User: The target is methylmalonyl-CoA epimerase from Chloroflexota, possibly a single domain of it: MPFKIDHIAIVVENIEDALHVYRDALGLPLERIEDVPIEGVRTAFLPLPNGGGEIELVQPTQPDTGVAKFLRKRGEGIHHICLTVNDIEAAMRTLSARGLQVLEETPRLGAQGQKYVFIHPKSAHGVLLELYEKPE

The starting binder is a nanobody: QVQLVESGGGLVQPGGSLRLSCVASGFTFSNYAMNWFRQAPGKEREFVAGVYSGGGYTYYADSVKGRFTVSRDDAKNTVYLQMNSLKPEDTGVYYCKRREGKYYSALWGQGTQVTVSS

Co-folded model of the target and the binder:
């Protein structure tokens, strides 16, 4: 079951403009920026101190991606909240039994082999939730 | 091609100093956090120091705090490790690393040997 916020992803029109708020005004350090042409995004990563998770600023770089469509339809704003769990498959079983719509039948794998799933926003009052497997 | 190339290693006496360099190519260096690791014979690689994008934040292993300084020059695509007050236990191969990210695996250099011996 969830024990930590891994990240909050925020769609922005322009990362440099958003950094004036998140890095310069709020003082969150910018760890890195990743350009990911195959996913059509550029993402800035700003960790909170003391393991408090991170802010991810996501800028679309191509017009026909899900992030680009989100920006056109909804404007800038929170895209999803990611929570960490110790055991993704047990969490999927428990949450499905509790009536949440888990979108995947089996966990997806990230670039480093990390397991994750999404929960449909209709199960979470309009918020797209991501679950991410990490050891506690 | 994407690569990291370390240099500046060598033989030095205890108490001495060395400056390591790592030159990056094939990616937008200024966007990434960069780390230094080291590996002594028969041991695992261990974290030494890191620097965030743009140089705004640096962090160190406890064993090197106050003696080592990490920095970067994004115009030269280079990260540096200034090592002062060197000790025999600092001996090892020093590796430059571009940290793994959400969309990318870690990138490692080939390493440069540092030997601290009287």
């Amino acid at each position: 079951m969830p024990f930590k916020i891994d990240h909050i992803a925020i769609v922005v029109e322009n990362i440099e403009d958003a950094l004036h708020v998140y890095r310069d005004a709020l003082g969150l350090p910018l760890e890195r920026i990743e350009d990911v042409p195959i996913e059509g995004v550029r993402t800035a990563f700003l960790p909170l101190p003391n393991g408090g998770g991170e802010i991810e600023l996501v800028q679309p770089t191509q017009p026909d991606t899900g992030v680009a469509k989100f920006l056109r339809k909804r404007g800038e704003g929170i895209h999803h909240i990611c929570l960490t769990v110790n055991d993704i498959e047990a969490a999927m079983r428990t949450l499905s039994a509790r009536g949440l719509q888990v979108l995947e039948e089996t966990p997806r794998l990230g670039a480093q082999g990390q397991k994750y799933v999404f929960i449909h926003p209709k199960s979470a009052h309009g918020v797209l939730l991501e679950l991410y497997e990490k050891p506690e | 091609q994407v690569q990291l190339v370390e240099s500046g290693g060598g033989l030095v006496q205890p108490g001495g100093s060395l400056r390591l360099s790592c030159v990056a190519s094939g990616f937008t260096f200024s966007n990434y956090a960069m780390n230094w690791f080291r590996q002594a014979p028969g041991k695992e690689r261990e974290f030494v120091a890191g620097v965030y994008s743009g140089g705004g934040y640096t962090y160190y292993a406890d064993s090197v705090k106050g003696r080592f300084t990490v920095s970067r020059d994004d115009a030269k695509n280079t990260v540096y490790l200034q090592m002062n007050s060197l000790k025999p236990e600092d001996t090892g191969v020093y590796y430059c690393k571009r940290r793994e990210g959400k969309y990318y695996s870690a990138l490692w250099g080939q390493g440069t040997q540092v030997t601290v011996s009287s």

Where does it sit?

Expert: It lies along the target strand running from Glu31 to Val36. The binder's CDR1 makes backbone hydrogen bonds there, CDR2 rests against target Pro29 and Leu30, and CDR3 reaches target Glu34 and the loop carrying Gln112. Numbering is sequential along each chain and follows no antibody scheme. All structures and outcomes here are computed, and none is a measurement.

User: What happens in the first round, with G101L/Y103Q in CDR3?

Expert: The pair is predicted to weaken binding greatly. Binder Gly101 has a backbone hydrogen bond to target Gln112, and binder Tyr103 lies against target Glu34, Val36 and Glu39. The variant has no reliable placement. Leucine may crowd the loop, or glutamine may poorly replace the ring, but the two cannot be separated.

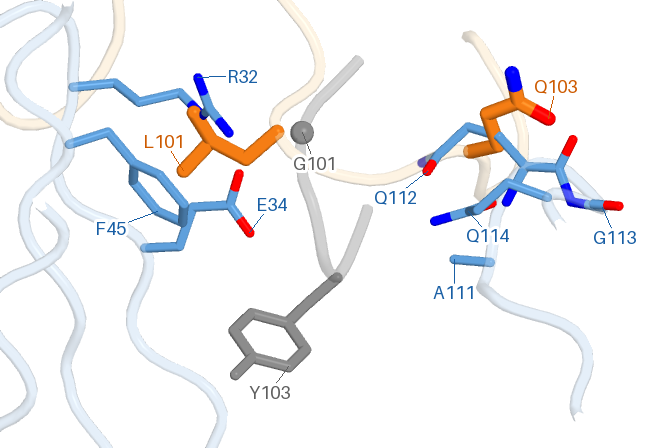
G101L/Y103Q is overlaid on the earlier pose near target Glu34, Phe45 and Gln112, with old side chains gray, new ones orange and target residues blue. Only one of the repeated predictions is pictured each time, with dashes for its possible hydrogen bonds; the discussion ignores those that don't recur across predictions.

User: And A33R, in CDR1?

Expert: It ranks far worse. Binder Ala33 sits against target Glu31, and their backbones hydrogen-bond. Arginine could in principle pair with that glutamate, yet the model cannot settle on a pose. There may be too little room for a long side chain.

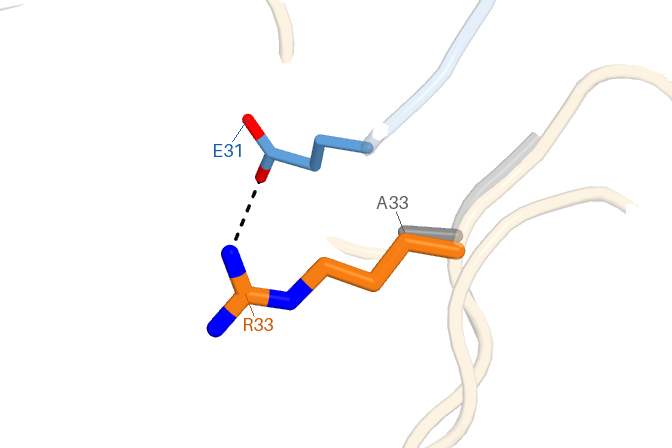
A33R is shown beside target Glu31.

User: What about Y103I alone?

Expert: This is a much poorer predicted binder, so the starting design remains the current lead. No dependable pose emerges. Isoleucine is hydrophobic, but its short, branched shape probably cannot cover target Glu34 and Val36 as the flat tyrosine ring does.

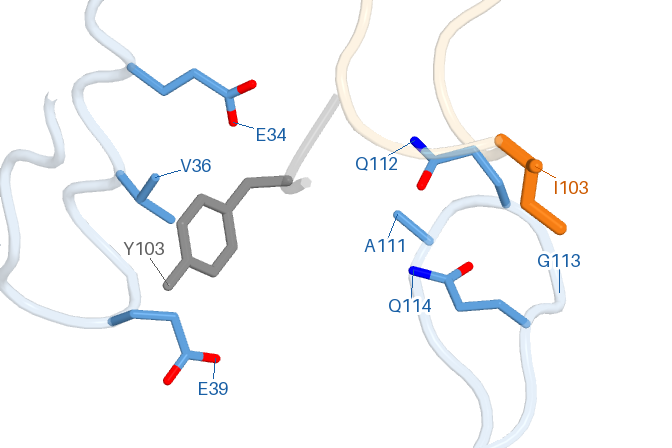
Y103I is overlaid on the earlier pose near target Glu34, Val36 and Glu39.

User: How does S53T/K102R/Y104T/S105P fare?

Expert: It ranks better and becomes the current lead. Binder Lys102 forms a salt bridge with target Glu56, whereas Arg102 spreads its charge across target Asp6, Glu54 and Glu56 and hydrogen-bonds to His7 and Tyr132. Binder Thr104 gives up tyrosine's contacts with target Asp35 but hydrogen-bonds to Glu34.

In CDR2, the backbone bond at position 53 moves from target Glu31 to Leu30. Binder Pro105, like the serine, only grazes target Gln112. The added polar contacts plausibly help, though no single mutation can take the credit.

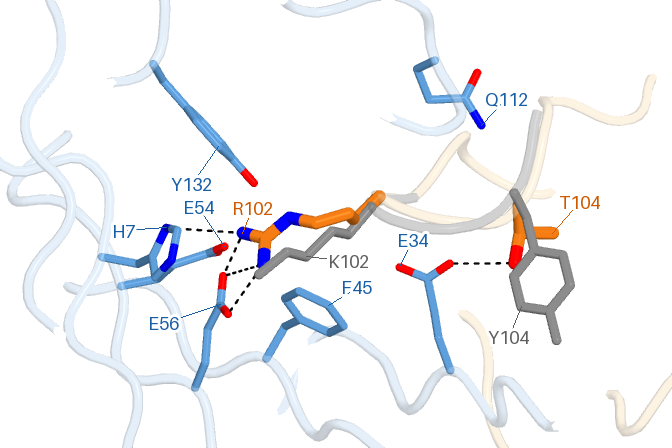
K102R and Y104T are shown with target His7, Glu34, Glu54, Glu56 and Tyr132.

User: What does N31Q/A33L/T53G/Y57N do to that design?

Expert: Predicted binding weakens sharply. In the current lead, binder Asn31 and Ala33 pair with the backbone of target Ile33 and Glu31, while binder Thr53 and Tyr57 lean on target Leu30 and Pro29. The mutations add bulk at the strand and remove it in CDR2, leaving no trustworthy pose. Either change could be responsible.

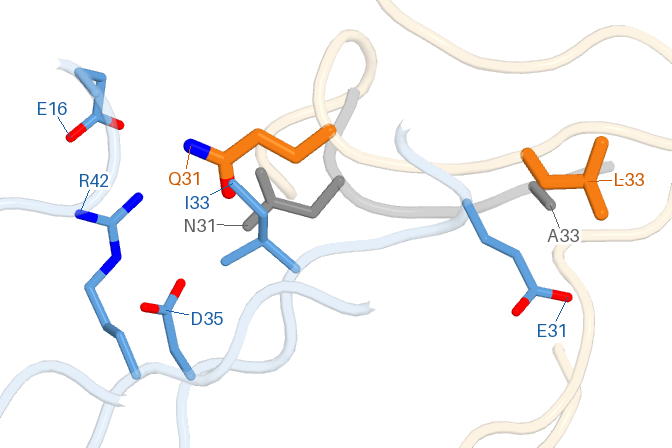
N31Q and A33L are shown near target Glu31, Ile33 and Asp35.

User: And T53S/R102F?

Expert: That variant ranks far worse, and its position on the target is uncertain. Serine drops a methyl group beside target Leu30, and phenylalanine removes the charge that pairs with target Asp6, Glu54 and Glu56. The starting design tolerates Ser53, so the lost charge is the likelier cause, although it is not isolated.

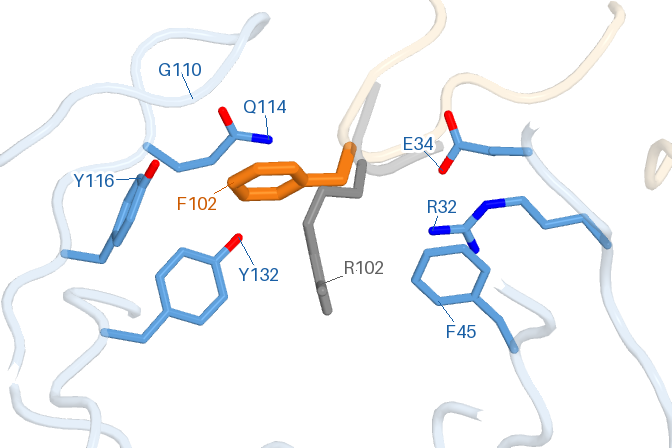
R102F is shown near target Glu34, Phe45, Tyr116 and Tyr132.

User: What about R102Y by itself?

Expert: It is also a much poorer predicted binder, with no convincing pose. Tyrosine can pack and hydrogen-bond, but cannot replace arginine's salt bridges. This suggests that the acidic patch on the target favors a positive side chain.

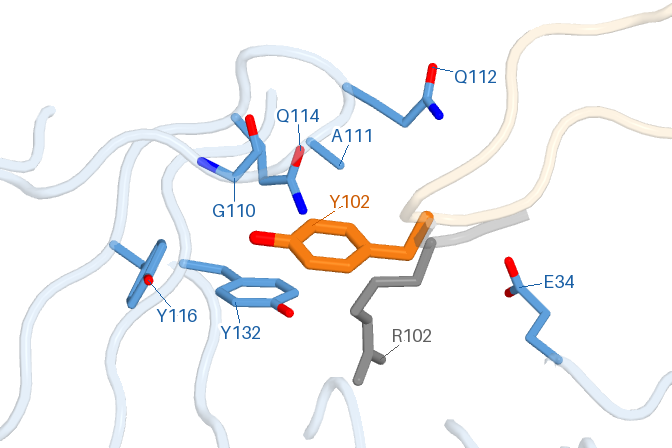
R102Y is overlaid on the earlier pose near target Glu34, Tyr116 and Tyr132.

User: How does Y52K, in CDR2, turn out?

Expert: It is predicted to weaken binding substantially. Binder Tyr52 covers target Pro29, Leu30, Glu31 and Pro47. Lysine keeps touching Pro29 and Glu31 and adds a salt bridge to the latter, but loses Leu30 and Pro47. Binder Tyr32 also picks up contact with target Arg32. Apparently these gains do not make up for a broad ring on a largely nonpolar surface.

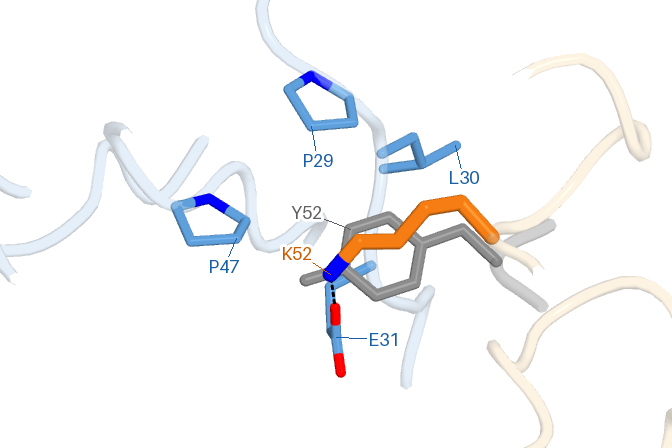
Y52K is shown with target Pro29, Leu30, Glu31 and Pro47.

User: And next door, T53D?

Expert: The design ranks far worse. Binder Thr53 nestles against target Leu30 and hydrogen-bonds to its backbone, while the aspartate variant cannot be placed with confidence. A negative charge is probably unwelcome between a leucine and the target's own Glu31.

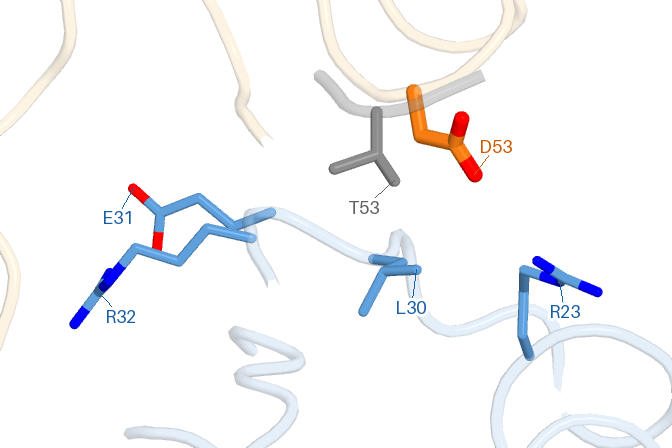
T53D is shown near target Arg23, Leu30, Glu31 and Arg32.

User: What comes of R102Q/P105H?

Expert: The result is a much poorer predicted binder, again without a reliable pose. Glutamine is polar but neutral, so it cannot keep the salt bridges of binder Arg102. That fits the earlier substitutions there. Histidine may contribute too, since binder Pro105 could shape CDR3 despite only brushing target Gln112.

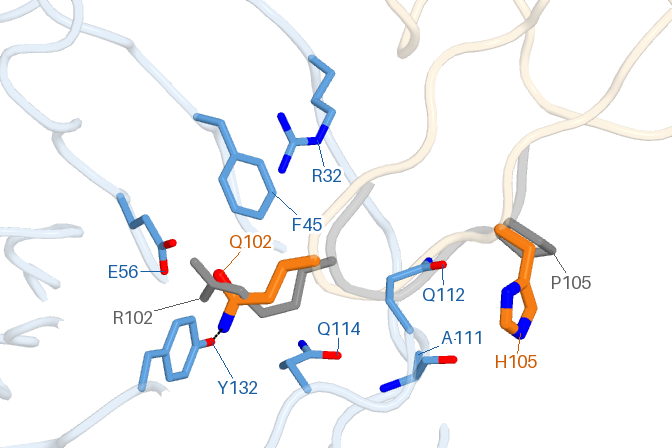
R102Q/P105H is shown near target Phe45, Glu56, Gln112 and Tyr132.

User: And R99K, in CDR3?

Expert: It is predicted to strengthen binding and is carried forward. Binder Lys99 keeps arginine's salt bridge to target Glu31 and now packs against that residue, while binder Ala33 stops doing so. It also comes near the like charge of target Arg32. The slimmer lysine may fit more easily, but these mixed changes do not clearly explain the gain.

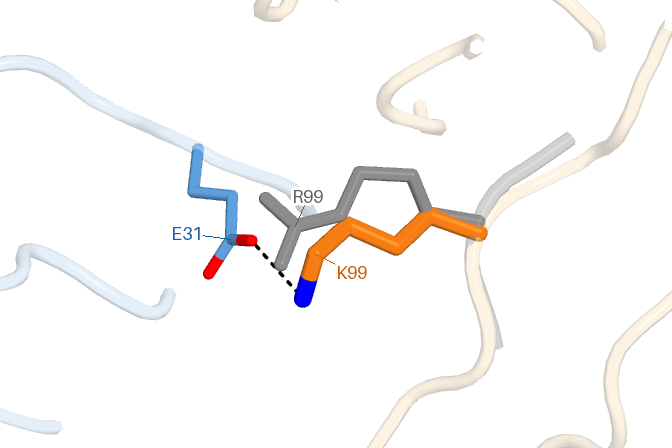
R99K is shown beside target Glu31.

User: What does T53V do?

Expert: It ranks better, giving a new current lead. In the Lys99 design, binder Thr53 hydrogen-bonds to the backbones of target Leu30 and Glu31 and touches target Arg32. Valine, similar in shape but without the hydroxyl, packs against Leu30 and pairs with its backbone.

Binder Tyr32 now meets target Arg32, and binder Ala33 regains its packing on target Glu31. Binder Lys99 gives up that packing and is no longer close to target Arg32. A nonpolar partner for Leu30 may let the whole edge sit more comfortably.

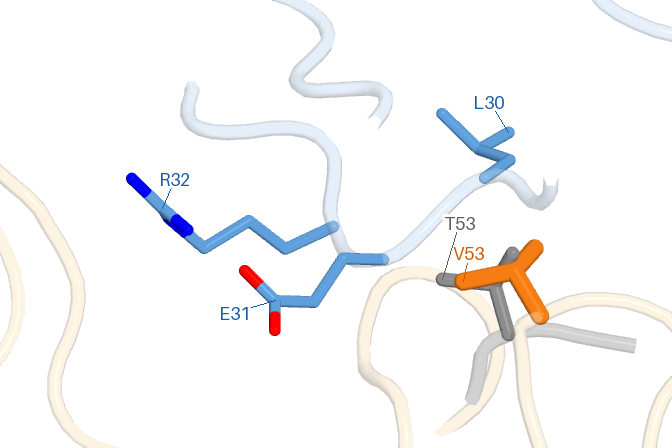
T53V is shown with target Leu30, Glu31 and Arg32.

User: How about Y103M?

Expert: It is predicted to weaken binding markedly. Methionine keeps tyrosine's backbone bond to target Glu34 and its packing on Glu34 and Val36. However, binder Arg102 loses its backbone bond to Glu34 and its contact with target Phe45, while binder Lys99 and Thr104 gain contacts with target Glu31 and Gln112, respectively. The rigid ring may help hold the loop in place, which would also fit the isoleucine result.

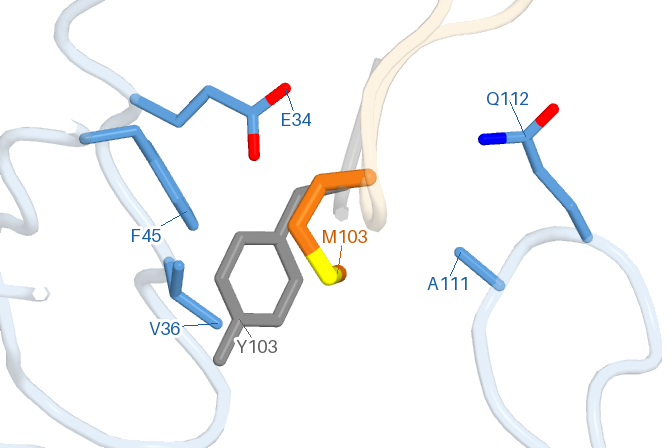
Y103M is shown with target Glu34, Val36 and Phe45.

User: And R102A/T104K?

Expert: This pair ranks far worse. Binder Arg102's salt bridge to target Glu56 disappears, as do binder Thr104's hydrogen bonds to target Glu34. Both replacements merely skim target Gln112. Binder Tyr103 leaves target Glu34 and Val36 for a hydrogen bond with Asp6, so CDR3 seems to slip off the strand. Either mutation could drive that shift.

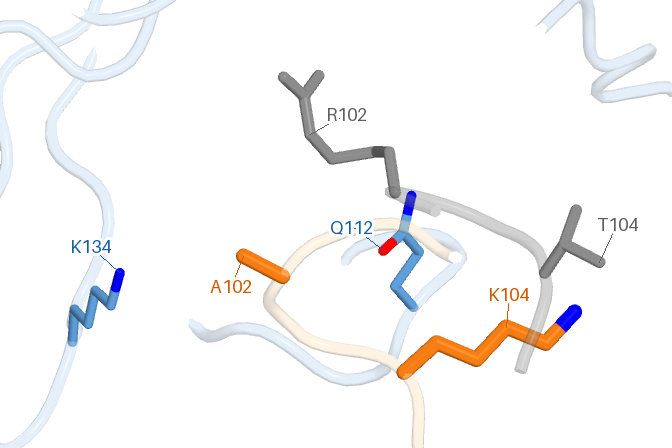
R102A/T104K is shown near target Gln112 and Lys134, with the old binder overlaid on the new pose.

User: What happens with G56I/R102K?

Expert: The variant is a better predicted binder and takes over as the current lead. In place of arginine's contacts with target His7, Glu34, Phe45 and Glu56, binder Lys102 forms a salt bridge with target Glu130, lies against Tyr116 and pairs with the backbone of Ala111. The charge is kept but finds another partner. Binder position 56, in CDR2, makes no consistent target contact with either residue, though an indirect effect of isoleucine cannot be excluded.

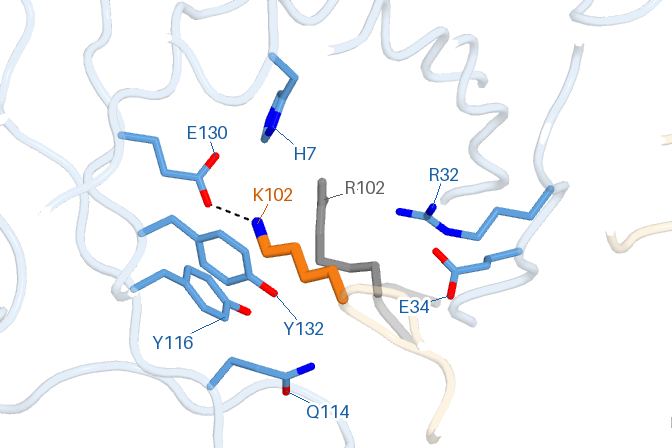
R102K is shown with target His7, Glu34, Tyr116 and Glu130.

User: And V53S/K99R/T104Y/P105T?

Expert: It ranks far worse, so the current lead stands. Binder Ser53 shifts its backbone bond from target Leu30 to Glu31, and Arg99 keeps the salt bridge to Glu31. Binder Tyr104 trades threonine's hydrogen bonds to target Glu34 for packing there and bonds to Asp35 and Gln112. Binder Thr105 hardly reaches the target.

Other contacts come and go, and the pattern alone does not explain so large a drop. The variant does remove Val53 and Lys99, each favored when introduced alone.

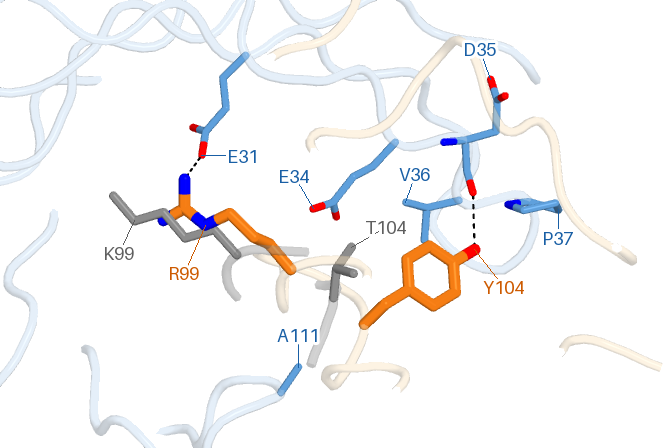
T104Y and K99R are shown near target Glu31, Glu34, Asp35 and Val36.

User: Which design comes out best overall?

Expert: The G56I/R102K design, which ranks far better than the start and has a confidently predicted interface. Its net mutations are S53V/G56I/R99K/Y104T/S105P, with position 102 back at lysine.

Its sequence is: QVQLVESGGGLVQPGGSLRLSCVASGFTFSNYAMNWFRQAPGKEREFVAGVYVGGIYTYYADSVKGRFTVSRDDAKNTVYLQMNSLKPEDTGVYYCKRKEGKYTPALWGQGTQVTVSS

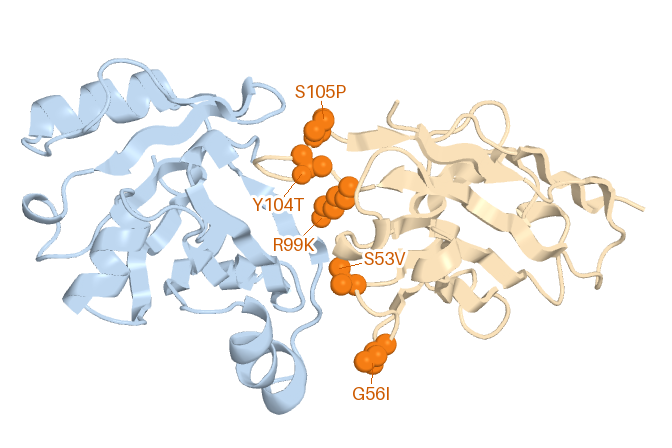
The final complex is shown with the target pale blue, the binder pale orange and side chains that differ from the start as orange spheres.

User: So what does this target want from a binder?

Expert: The predictions favor backbone pairing along the target's Leu30 to Glu34 stretch, through binder Asn31, a small Ala33 and Val53. Target Pro29 and Leu30 suit an aromatic ring at binder position 52 and a compact nonpolar side chain at 53.

In CDR3, they favor Lys99 opposite target Glu31, lysine or arginine at 102 to reach the target's acidic residues, and Tyr103 across target Glu34 and Val36. Binder Thr104 hydrogen-bonds to Glu34, although it is never tested alone, and neither are Ile56 or Pro105.

The predictions argue against bulk at binder position 33, lysine at 52, aspartate at 53, a neutral residue at 102, and replacing the ring at 103.